Tuning a minibinder against riboflavin kinase

The target is a bacterial riboflavin kinase: MQTVTGIITPHRGRGTRLGVPTINLPAPADIPDGVYAGYVQHQSNRYPAAVFVGAAITFGEQDRQIEAHIIDQTITLTGAVTIDLIKCIRPNQRFPNSEQLQQQMQSDIRVIKQCLQELSQNN

The starting design is a helical minibinder of 85 residues: NKKIKKKKLKLLKEFVEDVVESLEKSKDPDLKKLRKNLKKVLKEYDFEDPDKFDEVKKKVFDLLAQVEISPFTVKENYPYFSSPQ

Predicted starting complex, target first:
Amino acid sequence: MQTVTGIITPHRGRGTRLGVPTINLPAPADIPDGVYAGYVQHQSNRYPAAVFVGAAITFGEQDRQIEAHIIDQTITLTGAVTIDLIKCIRPNQRFPNSEQLQQQMQSDIRVIKQCLQELSQNN
Amino acid sequence: NKKIKKKKLKLLKEFVEDVVESLEKSKDPDLKKLRKNLKKVLKEYDFEDPDKFDEVKKKVFDLLAQVEISPFTVKENYPYFSSPQ
Repeated sequence: MQTVTGIITPHRGRGTRLGVPTINLPAPADIPDGVYAGYVQHQSNRYPAAVFVGAAITFGEQDRQIEAHIIDQTITLTGAVTIDLIKCIRPNQRFPNSEQLQQQMQSDIRVIKQCLQELSQNN
Repeated sequence: NKKIKKKKLKLLKEFVEDVVESLEKSKDPDLKKLRKNLKKVLKEYDFEDPDKFDEVKKKVFDLLAQVEISPFTVKENYPYFSSPQ
């Protein structure tokens, strides 16, 4: 398990206009690219999350990022967060079209939920 | 409905322009190619014609899906542009 801590500031305009609450932090060099089962910790809460590590589209940012999306919730967070990377579930992939990417992401969420549930039960 | 599509087409143009700008200094060959293809979309399509909205949207998001970048750009933004609201 690896952890990354950072500060989230509210995005103006574009984040609100696109309706996408994303958590983006610089990716340390020692964390391999991939899609991970993980958690976002914020204040006293810990949220199951899908975590992407790799090249990301950012406005004026570095090439590699950790992006976390809280599963099954539309919560916008600000301030200090900690991202726990629990298990890599697959490498990053290309898709022929956006529909296939979305289908894979739906499958990823199911896999991540099961992974985190099983690890929680075995402890 | 045409007014909603025209508004969303303007937002889509701005989104594509922002992606193109954010990729300007990328050294990754796949992201350089993405940038070039998105610039072609900006030239080839009339972003004032709401009848072209669905075609432009599909082209843009298919291009994004074809690289190994954050999948959340597509997952979170594509449904927003698909909604009639």

The site combines hydrophobic target residues, including Leu18, Phe52, Ile57, Leu101 and Met105, with polar ones such as Glu67, His69 and the loop from Asn92 to Arg94. Every structure and outcome here reflects a prediction model's view of the interface, not an experiment. Each change is made to the incumbent, the best binder so far.

Is binding tighter or looser after E76I? Looser, by prediction, so the starting design stays. In the binder's fourth helix, Glu76 rests against target Val20. Isoleucine keeps that contact, reaches target Thr22 and forms a backbone hydrogen bond with Gly19. But the pose shifts, and binder Ser70 loses its backbone hydrogen bond to target Ala55. Losses elsewhere may outweigh the local gains.

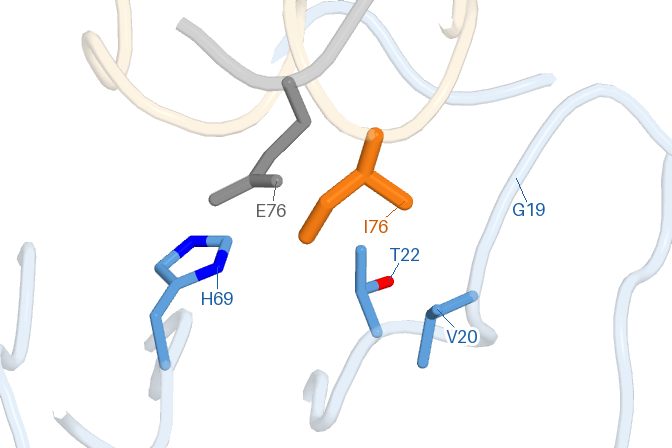
E76I near target Gly19, Val20 and Thr22, with the old side chain gray, the new one orange and target residues blue. Here and below, any dashes link polar atoms that lie close in one sampled model; the text follows the consensus of the predictions, so the two can differ.

Which way does D30W move affinity? Neither way: predicted affinity is about the same, and the change is not kept. Asp30, in the binder's second helix, forms a salt bridge with target Arg94, whereas tryptophan lies against that arginine. Binder Glu68 picks up a salt bridge to it, which may compensate.

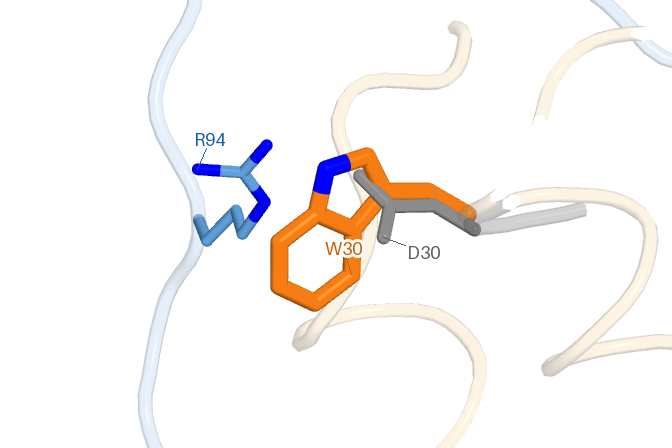
D30W beside target Arg94.

What is the verdict on E68L? Unfavorable: much weaker predicted binding, and the incumbent stands. Binder Glu68, a loop residue, lies along target Asn92, Gln93 and Arg94. Leucine meets target Ile57 instead, in a shifted pose where binder Val19 and Ile69 both lose Ile57. The greasy side chain seems to favor a hydrophobic partner at its neighbors' expense.

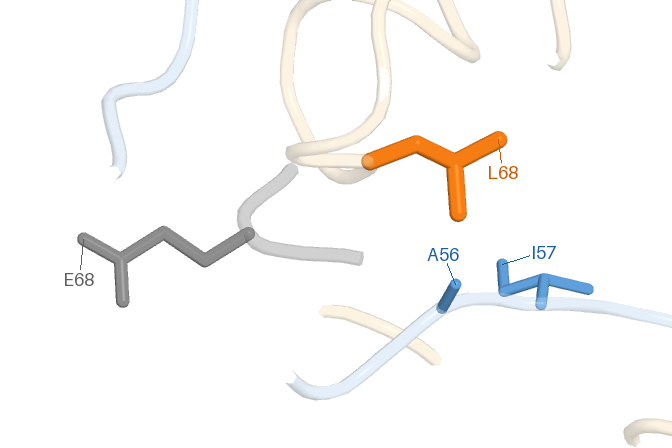
E68L near target Ala56 and Ile57, with the old binder laid onto the new pose.

Is the E68R design a stronger binder than the incumbent? Yes, it is predicted to be stronger, and it becomes the incumbent. Arginine keeps glutamate's contacts with target Asn92, Gln93 and Arg94, while binder Leu31 gains target Ala55. A long polar side chain appears to suit this loop. Charge pairing does not explain the gain, since the new arginine sits near the equally positive Arg94.

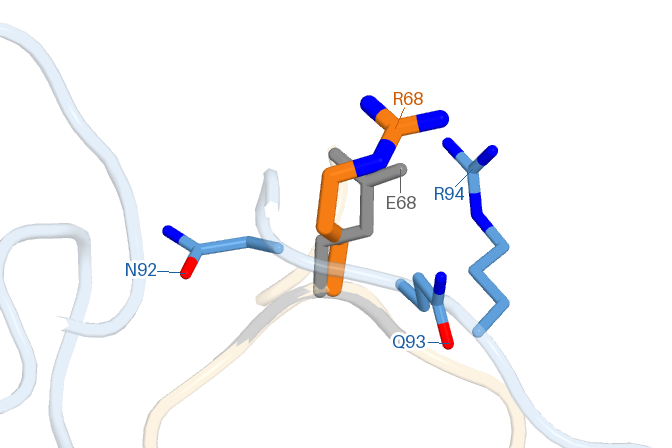
E68R with target Asn92, Gln93 and Arg94.

Does L34V weaken or strengthen the association? It greatly weakens the modelled association, so leucine stays. Leu34, in the binder's second helix, only grazes target Ile57, and valine has no lasting contact with the target. So small a loss does not explain the drop, though valine's poorer fit to helices could contribute.

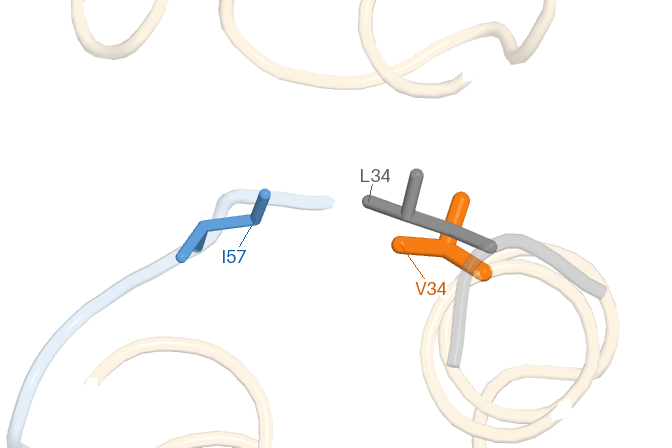
L34V near target Ile57.

Does K75L make binding tighter or looser? Tighter, as computed, and the change joins E68R in the incumbent. Lys75, in the binder's fourth helix, touches target His69 and Met105. Leucine keeps Met105 and exchanges His69 for Leu101 and Gln102. This largely hydrophobic face of a target helix probably accommodates leucine better than a charged side chain.

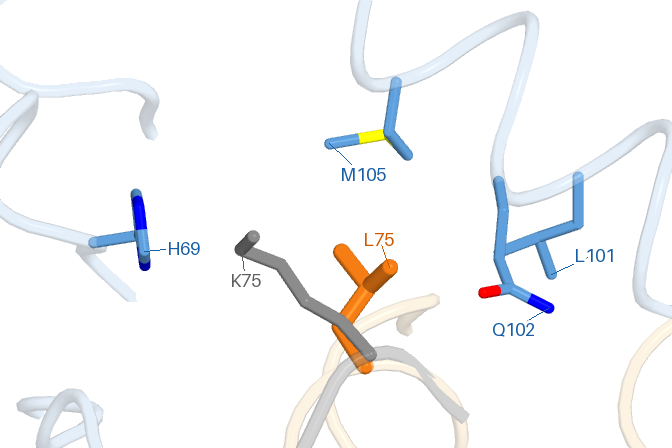
K75L among target His69, Leu101, Gln102 and Met105.

In which direction does D62P shift affinity? Sharply downward in the prediction, and the design is dropped. Asp62, in the binder's third helix, contacts target Asn97 and hydrogen bonds to the backbone of Ser98. With proline, the binder cannot be placed reliably on the target. Proline cannot make that side-chain bond, and because it lacks a backbone amide hydrogen, it may also disturb the helix.

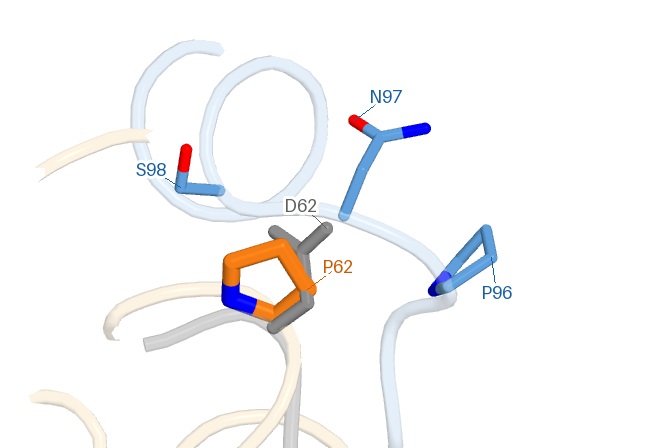
D62P near target Pro96, Asn97 and Ser98.

How does binding fare with D30Y? Poorly: it is predicted to be much weaker, so aspartate remains. Tyrosine replaces the salt bridge to target Arg94 with simple contact. Nearby, binder Ser26 and Lys27 lose hydrogen bonds to target Asp63, and binder Asp28 leaves target Ala55. Since tryptophan is tolerated here, the disturbed loop is a likelier cause than bulk or lost charge alone.

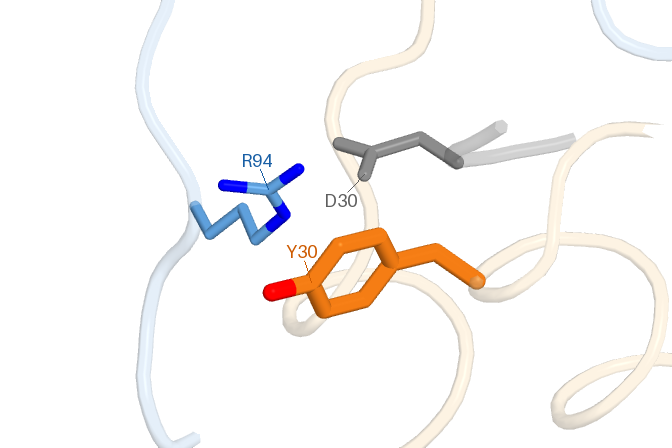
D30Y beside target Arg94.

Does the P71M design bind more strongly than the incumbent? No, its predicted binding is far weaker, and it is set aside. Pro71 begins the binder's fourth helix, nestled against target Phe52, Leu101 and Met105. Methionine touches the same residues, but binder Ser70 loses target Ala56 and binder Leu75 loses target Leu101. The compact, rigid proline ring may hold these neighbors in place.

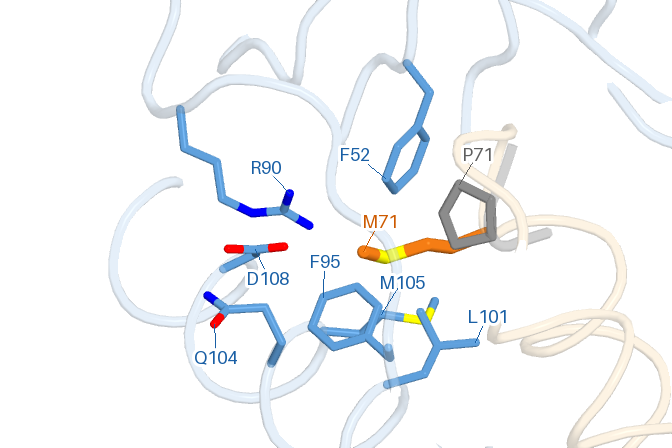
P71M among target residues including Phe52, Leu101 and Met105.

Is the association weakened or strengthened by I69W? Greatly weakened, in the model, so the incumbent holds. Binder Ile69, in the loop before the fourth helix, fits against target Ala55 and Ile57. Tryptophan touches Ala56 instead, and binder Ser26 and Asp28 lose hydrogen bonds to target Asp63. The large ring probably cannot fit where isoleucine does.

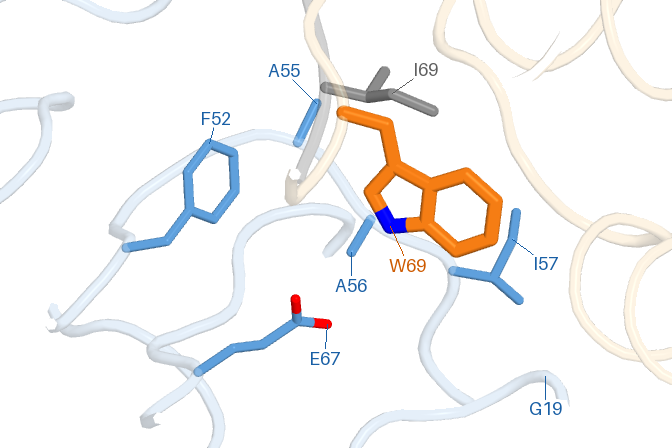
I69W among target residues including Ala55, Ala56 and Ile57.

Tighter or looser binding after D30N? Neither, really, by prediction, and the change is not adopted. Neutral asparagine gives up the salt bridge to target Arg94 and finds no regular partner on the target. The bridge therefore looks dispensable.

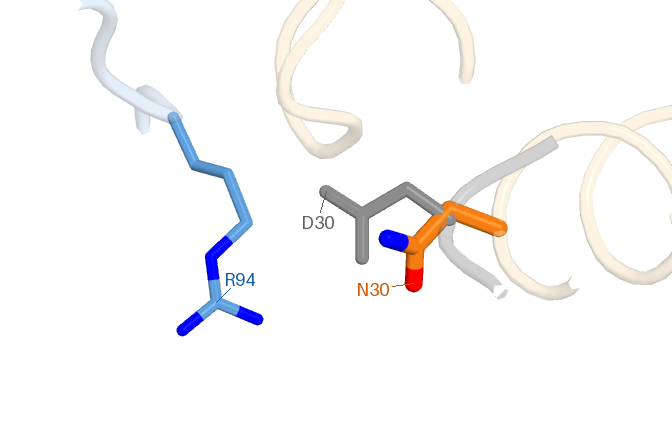
D30N beside target Arg94.

Where does F72L take affinity? Upward, the model predicts, making this design the incumbent. Phe72, in the binder's fourth helix, contacts target Phe52, Glu67, His69 and Met105. Leucine keeps Glu67 and His69 but trades the others for Pro21 and Ala68. Target His69 also gains a contact with binder Leu75 and a hydrogen bond with binder Glu76, though Leu75 leaves target Leu101 and Gln102. The smaller side chain may let the helix settle toward His69.

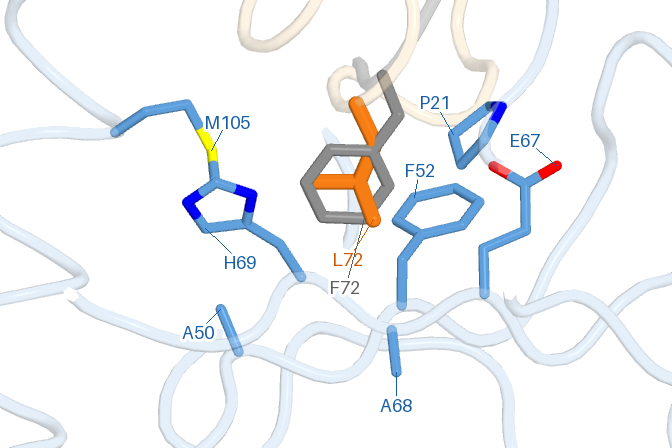
F72L among target residues including Pro21, Phe52, Glu67, Ala68 and His69.

What is the binding verdict on V67E? Indifferent: no real change is predicted, and valine stays. At this binder loop position, valine and glutamate alike only brush target Gln93 and Arg94. The added negative charge forms no salt bridge with the arginine, which may be why it earns nothing.

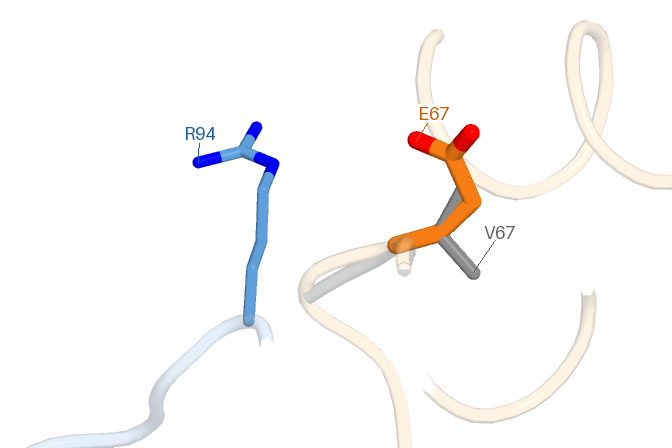
V67E near target Arg94.

Is the L11E design a stronger binder than the incumbent? No, it is computed to be about equivalent and is not kept. In the binder's first helix, Leu11 leans on target Leu18, whereas glutamate forms a salt bridge with target Arg17. The hydrophobic contact and the charge pair seem to be of similar worth.

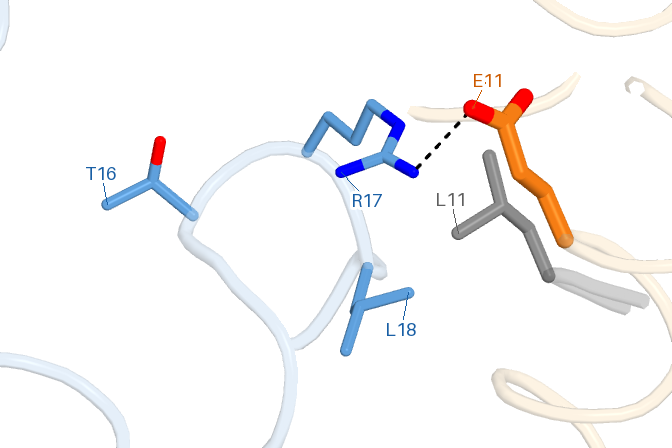
L11E near target Thr16, Arg17 and Leu18.

Does D30E weaken or strengthen the association? It does neither in the prediction, so the incumbent is unchanged. Glutamate preserves aspartate's salt bridge with target Arg94, and its extra length brings no apparent advantage.

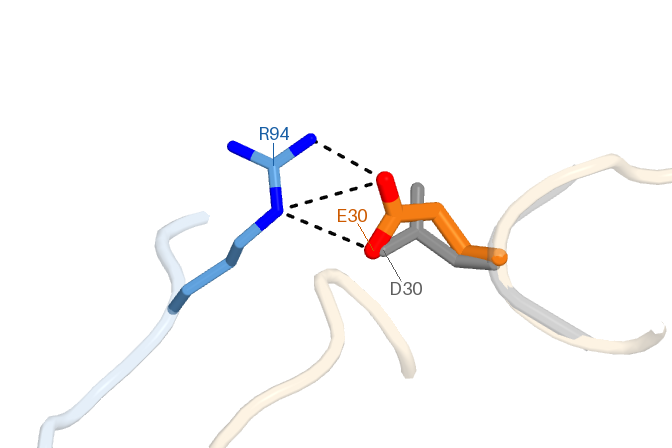
D30E beside target Arg94.

Is binding tighter or looser with E14Q? It is expected to be about the same, and glutamate stays. Glu14, in the binder's first helix, touches target Arg14, while glutamine makes no persistent target contact. That interaction probably contributes little.

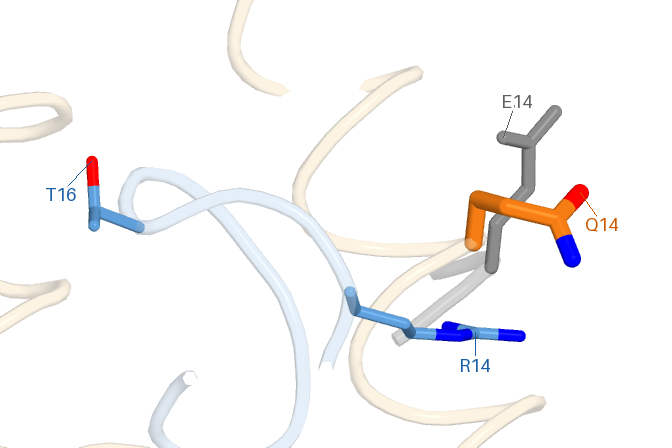
E14Q near target Arg14 and Thr16.

The best design carries E68R, K75L and F72L. Its modelled interface is confident, and it is predicted to bind far better than the start: NKKIKKKKLKLLKEFVEDVVESLEKSKDPDLKKLRKNLKKVLKEYDFEDPDKFDEVKKKVFDLLAQVRISPLTVLENYPYFSSPQ

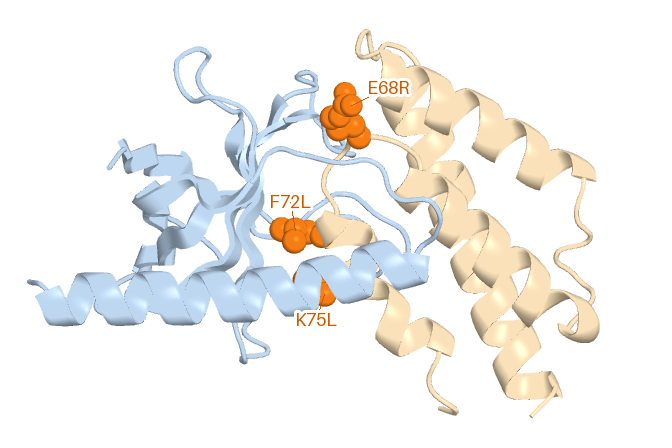
The final complex, with the target pale blue, the binder pale orange and the side chains changed by E68R, K75L and F72L as orange spheres.

The predictions favor an interface built around binder positions 68 to 75. Position 68 prefers a long polar side chain along target Asn92 to Arg94, with arginine the best of those tried. Binder Ile69 fits target Ala55 and Ile57, binder Ser70 hydrogen bonds to target Ala55 and Glu67, and binder Pro71 sits against target Phe52, Leu101 and Met105. Leucines are favored at 72 and 75, near target His69. Beyond this stretch, binder Leu34 and Asp62 are worth keeping, although each faces only one alternative here.

Binder positions 11, 14 and 67 tolerate the changes tried, and position 30 accepts several side chains, though not tyrosine. The predictions also discourage valine at 34, proline at 62, leucine at 68, tryptophan at 69, methionine at 71 and isoleucine at 76. Added bulk or hydrophobicity is no sure gain on this target, and the contacts of neighboring residues deserve as much attention as those of the residue being changed.